The target, an ArsR-family transcriptional regulator with an HTH domain, from Halobacteria: MMSLIGDTKLNILLRLREEPTHGYELAQELNISSGYVYQHLDELQEEGMIAVEESESEGRQRTFYRLTENGEMLLEALGE

The starting design, a 70-residue minibinder: SKEVKKRLGKLTEFVTRMIRQNPGMTPDDLDSLMDAVLELPEQKIGGPIEKDLIKDFKSEVRAIYDRIMN

In silico complex, binder last:
């Protein structure tokens, strides 16, 4: 990805604006490999566009990603 | 157009936030960020942004960067 905000990253941000979700679900919904999605999630988190939330629910470790205020501002600036 | 100017204003706010959150940002990093964000609005509006508007945006953002980093 040559761009800071490529199509894959944009699609991740748009999906997370709907609701927080975990990476394997993003990979399935966006029809991309798990490794590819986690690479982009790591980059978006490093850039401050998303945050990770780790919690245990019903005895399971769940890692959820959510949109930050930075991510929301970017989407609004792009007319999303 | 009015919509393009609105989008550029919002991009200025976004880039300003990125500058404040990244005190190690170099001028080259800033140029790359501005180019990246400008590319996406053209895709969404189906055409290039007027050259004068791009110039004004970059000049404004650079002035903000200089003020924050000094």
């Amino acid at each position: 990805m040559m761009s800071l905000i490529g199509d894959t990253k944009l699609n991740i941000l748009l999906r997370l604006r709907e609701e927080p979700t975990h990476g394997y679900e993003l990979a399935q919904e966006l029809n991309i490999s798990s490794g590819y999605v986690y690479q982009h999630l790591d980059e978006l988190q490093e850039e401050g566009m998303i945050a990770v939330e780790e919690s245990e629910s019903e005895g399971r470790q769940r890692t959820f990603y959510r949109l930050t205020e930075n991510g929301e501002m970017l989407l609004e600036a792009l007319g999303e | 157009s009015k919509e393009v100017k609105k989008r550029l204003g919002k991009l200025t706010e976004f880039v300003t936030r990125m500058i404040r959150q990244n005190p190690g940002m170099t001028p080259d990093d800033l140029d790359s960020l501005m180019d990246a964000v400008l590319e996406l609005p053209e895709q969404k509006i189906g055409g290039p942004i007027e050259k004068d508007l791009i110039k004004d945006f970059k000049s404004e953002v650079r002035a903000i960067y200089d003020r924050i980093m000094n």

The site on the target was mostly helical, with a nonpolar patch formed by L10, L13, M49, M73, L74, A77 and L78, bordered by polar residues including D7, K9, E47, N70 and E80. The starting binder met it with K10, L11, F14, R17, M18 and Q21 from helix 1, and with L40 and K44 from helix 2. All structures and binding changes here were predicted by a model, not measured. Each step was made on, and compared with, the best design up to that point, called the template. Substitutions were always in the binder.

Step 1 was F14->D + R17->N, both on helix 1. F14 had rested against target M49, M73 and L74, while R17 had formed a salt bridge with target E69, hydrogen-bonded to N70 and touched M73. Predicted affinity decreased sharply. The variant could not be placed reliably, so its contacts were unknown. A carboxylate facing nonpolar residues and the removal of an ion pair were both plausible costs.

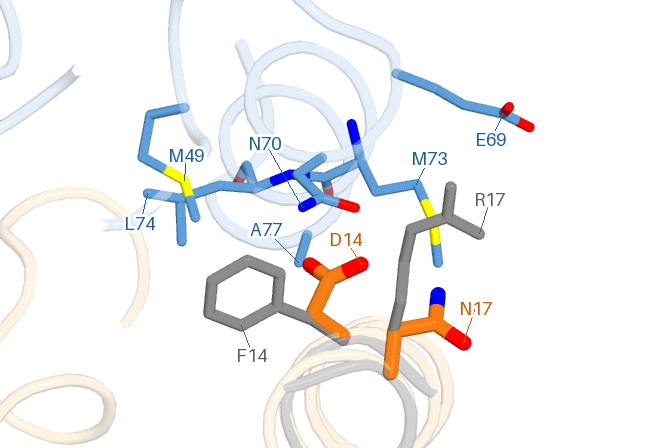
F14->D + R17->N laid onto the template's pose near target M49, E69, M73 and L74, with old side chains gray, new ones orange and target residues blue. Throughout, dashed lines are the polar contacts of just the one model drawn; the description keeps to bonds found in a majority of the models.

Step 2 combined R17->Y + Q43->E. R17 had engaged target E69, N70 and M73, whereas Q43, on helix 2, had only grazed target D7. The variant was predicted to bind more weakly. Its position was uncertain. Tyrosine could not have kept the salt bridge, but its effect was inseparable from that of the added negative charge.

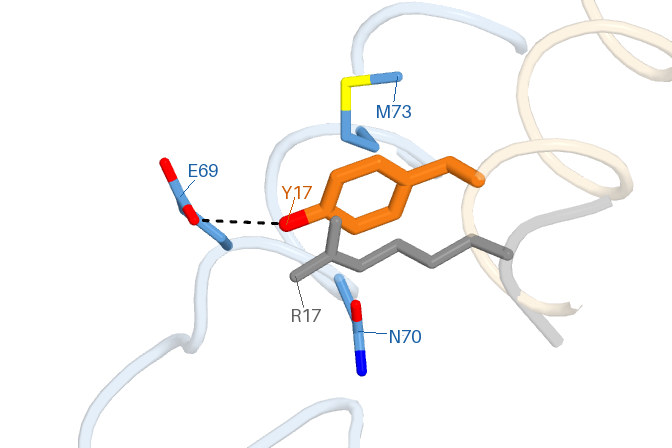
R17->Y beside target E69, N70 and M73.

In step 3, K10->N + R17->Y replaced the lysine lying against target A77 and the arginine paired with target E69. The predicted effect was strongly negative, and no dependable arrangement emerged. The drop exceeded that of step 2, which shared the tyrosine, so shortening binder K10 may have hurt, or Q43->E may have softened the earlier loss.

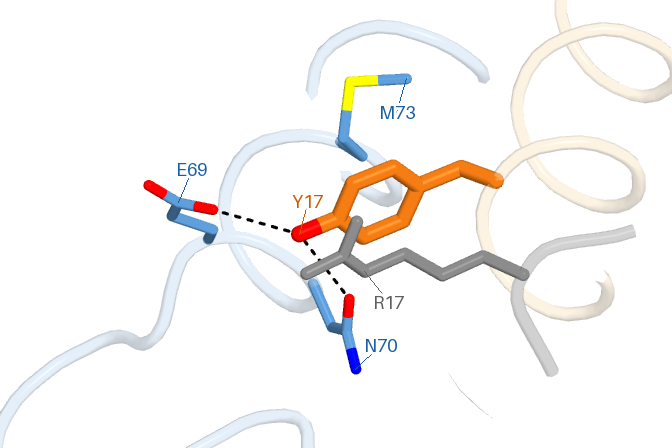
R17->Y, from step 3, with target E69, N70 and M73.

Step 4 introduced M18->K + Q21->K. M18 had contacted target M49 and N70, and Q21 had hydrogen-bonded to that same N70. The pair was expected to reduce affinity greatly. The new contacts could not be trusted, though partly burying a charge in place of methionine would probably have been costly.

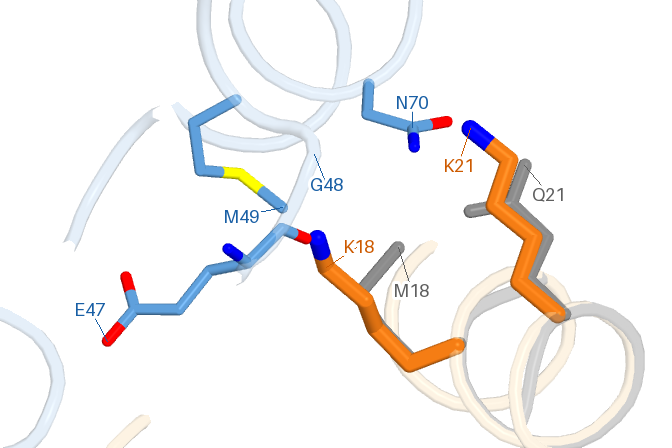
M18->K + Q21->K overlaid on the template's pose, near target E47, M49 and N70.

Step 5, M18->N + K44->Q, altered both helices. M18 had sat against target M49 and N70, and K44 had formed a salt bridge with target E80. This was predicted to destabilize the complex severely, and the binding geometry was left unresolved. The two amides gave up nonpolar surface and a positive charge, either of which could have mattered.

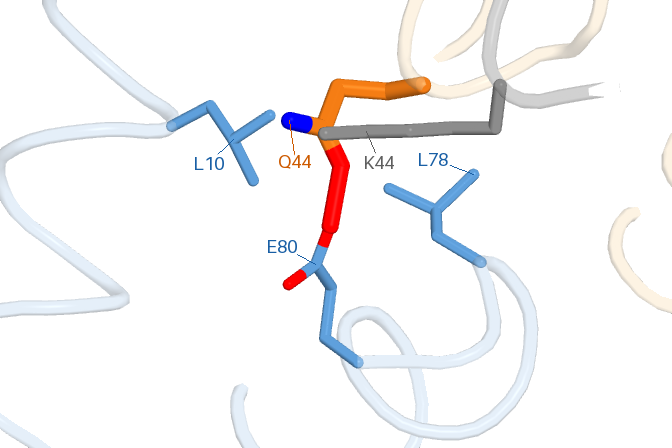
K44->Q among target L10, L78 and E80.

Step 6 made F14->E + R17->L, changing the ring that covered target M49, M73 and L74 and the arginine that reached target E69 and N70. The variant was predicted to bind far more weakly and had no credible placement. As in step 1, an acid directed at the nonpolar patch was a likely liability, and leucine could supply neither of arginine's polar interactions.

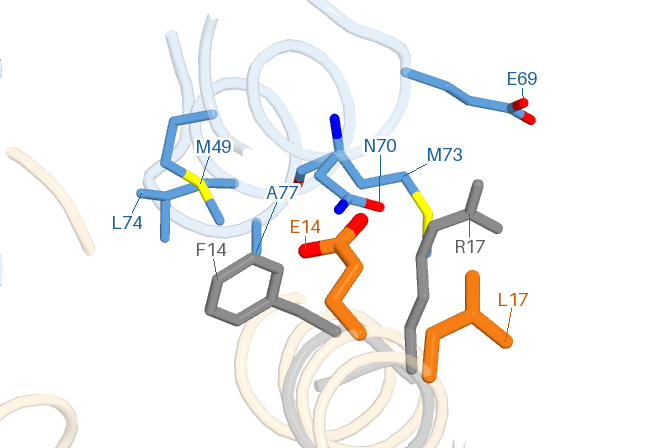
F14->E + R17->L superposed on the template's pose, facing target M49, E69, N70, M73 and L74.

Step 7 was K10->W + R17->K. Binder K10 had leaned on target A77, and R17 had spanned target E69, N70 and M73. Predicted affinity fell steeply, with no reliable contacts to inspect. Keeping a positive charge at position 17 was not enough in this pair; lysine's shorter reach or tryptophan's bulk might have been responsible.

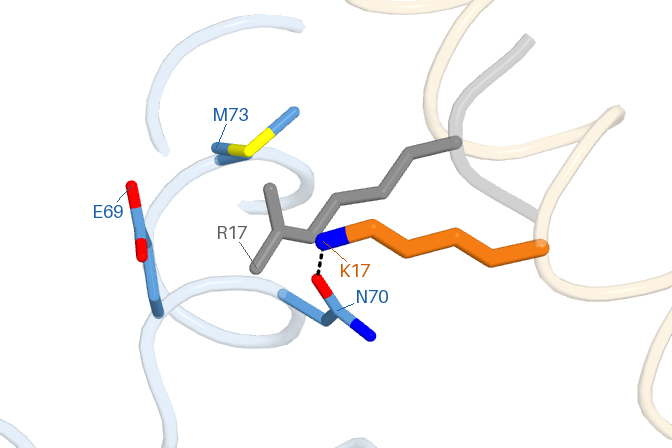
R17->K next to target E69, N70 and M73.

In step 8, R17->L + Q21->Y exchanged both residues that had hydrogen-bonded to target N70, one of them also the partner of target E69. The predicted effect was large and negative. The model did not settle on a trustworthy complex, so disruption of this polar edge remained only a reasonable guess.

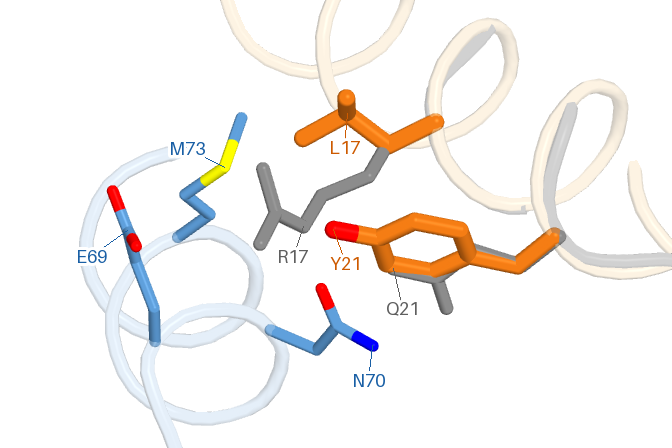
R17->L + Q21->Y placed on the template's pose, with target E69, N70 and M73.

Step 9 paired F14->I + K44->H. F14 had touched target M49, M73 and L74, and K44 had been paired with target E80. The substitutions were expected to reduce affinity, and the variant's placement was doubtful. Isoleucine kept position 14 nonpolar, while a short, mostly neutral histidine was probably a poor partner for the target's glutamate.

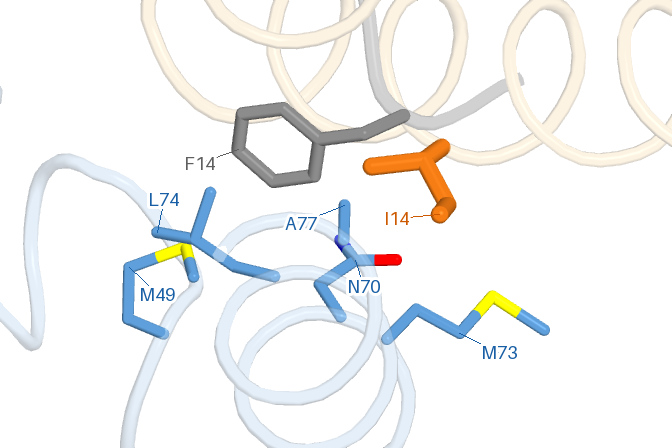
F14->I facing target M49, M73, L74 and A77.

Step 10 made R17->H + P41->L. R17 had contacted target E69, N70 and M73, while P41, in helix 2, had scarcely reached target L78. The variant was predicted to bind much more tightly and became the template. H17 kept the hydrogen bond to target N70 and the contact with M73 without the salt bridge, and L41 settled against target L78. Binder R7 gained a hydrogen bond to the backbone of target A77, and binder V37 met target L74. Binder L11 moved from target A77 to L78, and binder L40 left target I5.

Replacing proline plausibly regularized helix 2 while adding nonpolar surface, although neither substitution was tested alone. The salt bridge to target E69 was evidently dispensable in this design, a caution against blaming the earlier losses on it alone.

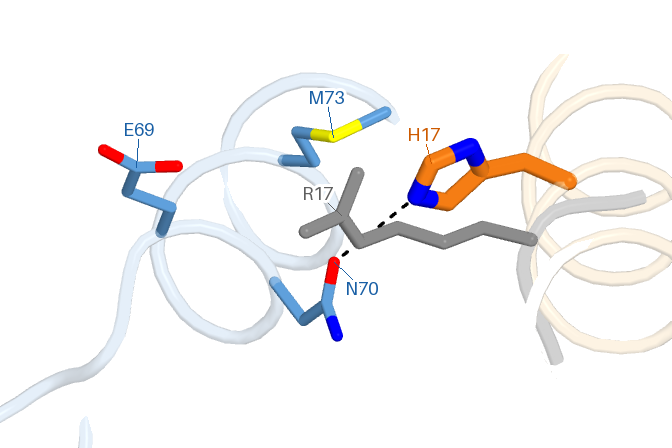
R17->H alongside target E69, N70 and M73.

Step 11 applied M18->Y + Q21->Y to the new template. M18 had lain against target M49 and N70, and Q21 had hydrogen-bonded to the latter. Predicted affinity decreased markedly. Y18 contacted target E47 and M49, while Y21 only brushed N70. The binder shifted, and its R7 lost hold of target A77, L78 and G79. Two aromatic rings may have been too bulky for this end of the interface.

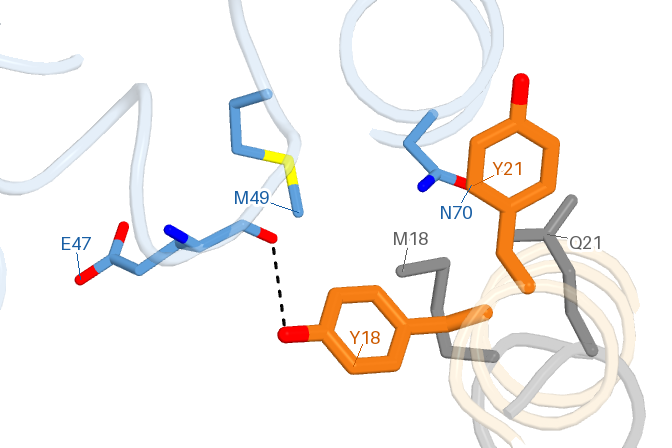
M18->Y + Q21->Y near target E47, M49 and N70.

Step 12 was R7->Y + L11->F. R7 had hydrogen-bonded to the backbone of target A77 and touched L78 and G79; binder L11 had also met target L78. The pair was predicted to destabilize the complex substantially. Y7 retained only target L78, whereas F11 reached target L74, A77 and L78. Broader nonpolar contact apparently failed to offset the lost hydrogen bond, or the larger ring itself fitted poorly.

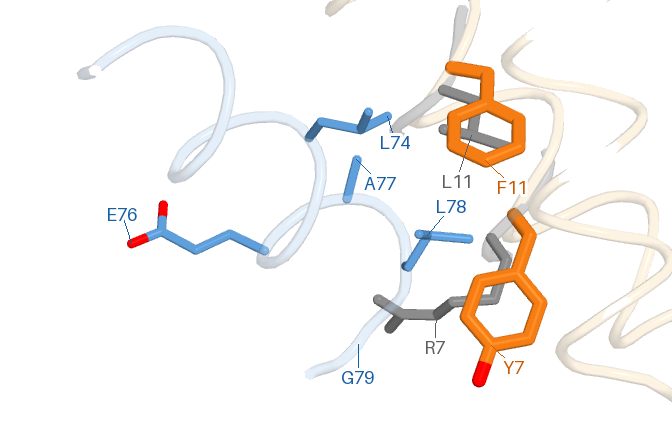
R7->Y + L11->F against target L74, A77, L78 and G79.

In step 13, F14->M + V37->M changed two residues that shared target L74, with F14 also covering target M49 and M73. The predicted effect was negative. Both methionines kept their predecessors' partners, so the local contacts did not explain it. Farther away, binder R7 lost its bond to target A77 and binder L11 slipped from target L78 to A77, suggesting a less favorable seating of helix 1.

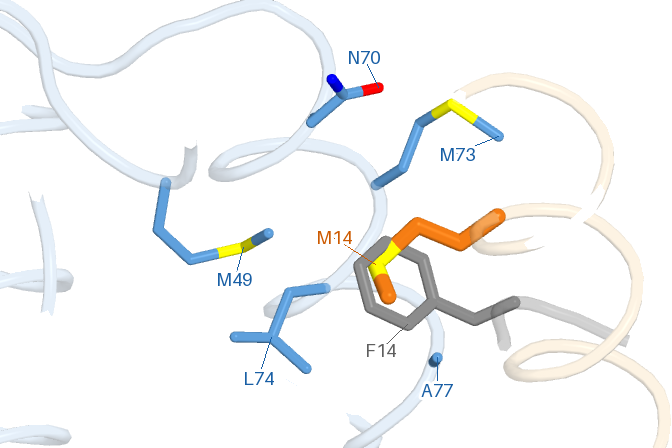
F14->M with target M49, M73 and L74.

Step 14 combined S32->G + K44->R on helix 2. S32 had made only glancing contact with target E47. K44 had touched target L78, hydrogen-bonded to its backbone and formed the salt bridge with E80. Much weaker binding was predicted. G32 had no persistent partner, and R44 kept the salt bridge and lay against target L10 and L78 without the backbone bond. Binder R7 lost its bond to target A77, and binder V37 left target L74. Glycine may have loosened the helix, or arginine may not have matched lysine's geometry.

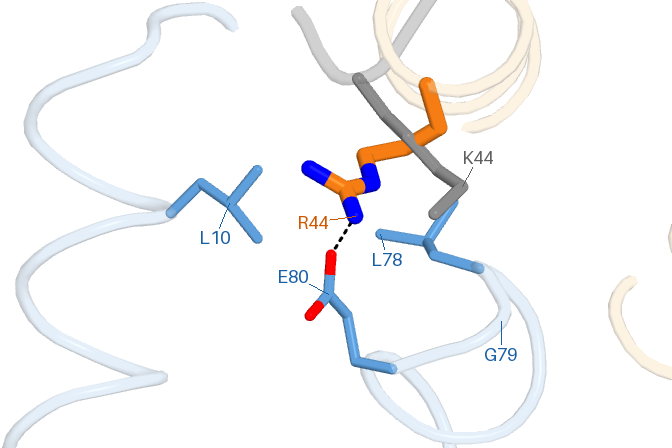
K44->R beside target L10, L78, G79 and E80.

Step 15 introduced F14->L + Q43->R. F14 had covered target M49, M73 and L74. In this template, Q43 had touched target G6 and D7 and hydrogen-bonded to the target backbone at G6 and L10. Predicted affinity decreased. The binder repositioned, with L14 against target N70, M73 and L74 and R43 bonded to the backbone of target I5. Arginine was perhaps ill suited to glutamine's backbone site, though leucine could also have contributed.

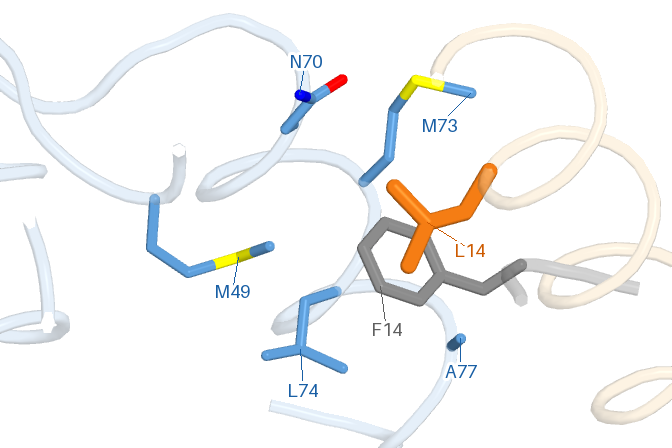
F14->L near target M49, N70, M73 and L74.

Step 16 was H17->M + K44->L. H17 had engaged target N70 and M73, and K44 had held target L78 and E80. The variant was predicted to bind more weakly. M17 still touched target M73, and L44 met target L10 and L78, but the hydrogen bonds and salt bridge at these positions were gone. Nonpolar contact alone seemed an incomplete replacement at one or both edges.

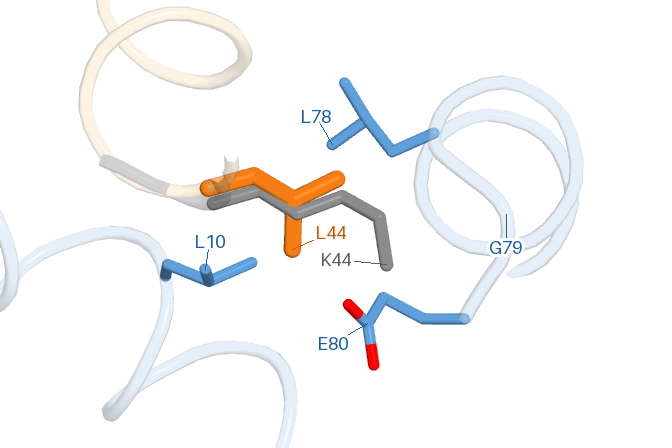
K44->L with target L10, L78 and E80.

Step 17 made F14->V + Q43->E. F14 had rested on target M49, M73 and L74, and Q43 had bonded to the backbone of target G6 and L10. The pair was expected to enhance affinity and was carried forward as the template. V14 kept target M73 and L74, while E43 touched target D7 and L10 and hydrogen-bonded to the backbone of K9 and L10. Binder S32 gained a hydrogen bond to target E47, binder L11 added target A77, and binder L40 traded target L74 for M49. Meanwhile, binder H17 lost its bond to target N70, and binder M18 left target M49.

A carboxylate suits the exposed backbone NH groups at the start of a helix, a likely role for E43, and the smaller valine may have let the helices resettle. Neither could be credited alone, and Q43->E had been part of a predicted loss in step 2, on a different template and with a different partner.

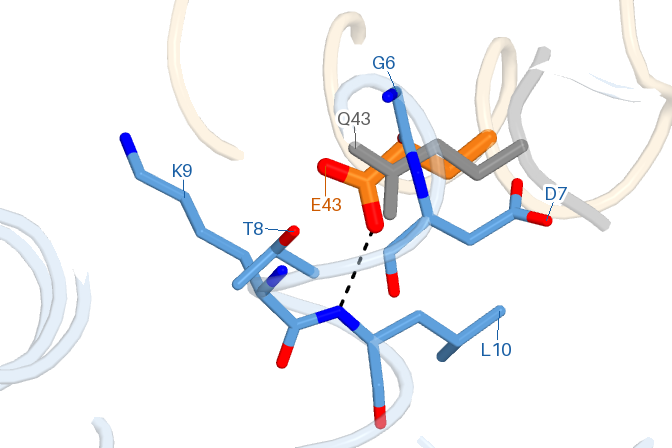
Q43->E beside target G6, D7, T8, K9 and L10.

In step 18, S32->N + V37->D replaced the serine bonded to target E47 and the valine resting on target L74. The predicted effect was strongly negative. N32 found no lasting contact, and D37 only skimmed target M49 and L74. Binder L11 lost target A77 and L78, and binder R7 lost its bond to target A77. A charge beside the nonpolar patch was a probable cause, alongside the missing serine hydrogen bond.

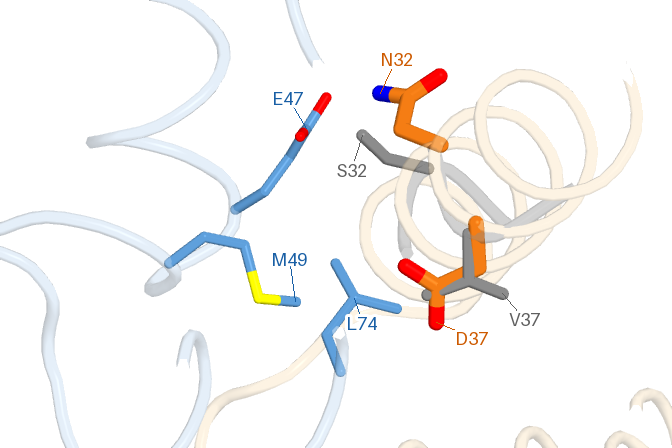
S32->N + V37->D near target E47, M49 and L74.

Step 19 was L11->A + K44->G. L11 had lain against target A77 and L78, and K44 had formed the salt bridge with target E80. The substitutions were expected to reduce affinity considerably. A11 hardly reached target A77, G44 made only marginal contact with target L10 and E80, and binder S32 lost its bond to target E47. Both replacements were probably too small to span the interface, and glycine may also have weakened helix 2.

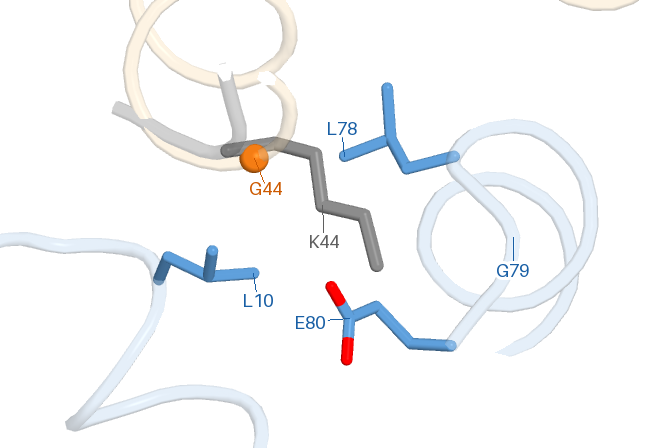
K44->G among target L10, L78, G79 and E80.

The best design overall came from step 17, carried F14->V + R17->H + P41->L + Q43->E, and was predicted to bind far more tightly than the start: SKEVKKRLGKLTEVVTHMIRQNPGMTPDDLDSLMDAVLELLEEKIGGPIEKDLIKDFKSEVRAIYDRIMN

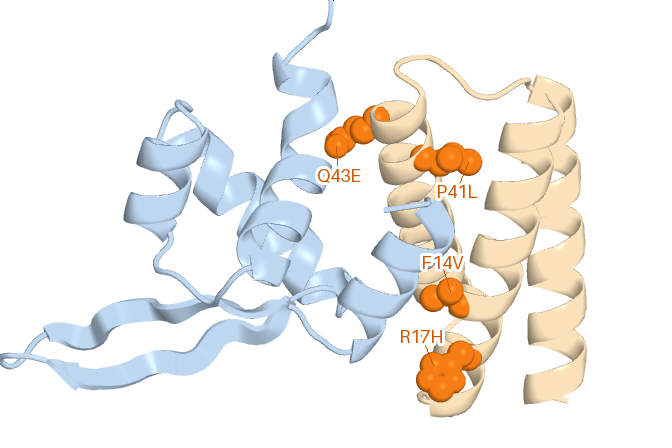
The whole final complex, with the target pale blue, the binder pale orange and the side chains that differ from the start as orange spheres.

The predictions favored a binder with a nonpolar center of modestly sized side chains. Binder L11, V14, V37, L40 and L41 together covered target L10, L13, M49, M73, L74, A77 and L78, with binder M18 alongside on target N70. Leucine in place of proline at 41 was favored together with histidine at 17, and valine at 14 together with glutamate at 43. Because every step changed two residues, these preferences belonged to combinations.

Around that center, the favored design used polar side chains with specific partners: binder R7 for the backbone of target A77, binder E43 for the backbone of target K9 and L10, and binder Q21 and S32 for target N70 and E47. Binder K44 formed a salt bridge with target E80, and binder E39, never varied, formed one with target K9. The predictions disfavored variants that put charges at binder positions 14, 18 or 37, aromatic pairs at 7 and 11 or at 18 and 21, or glycine in helix 2, as well as those that trimmed L11 or replaced K44.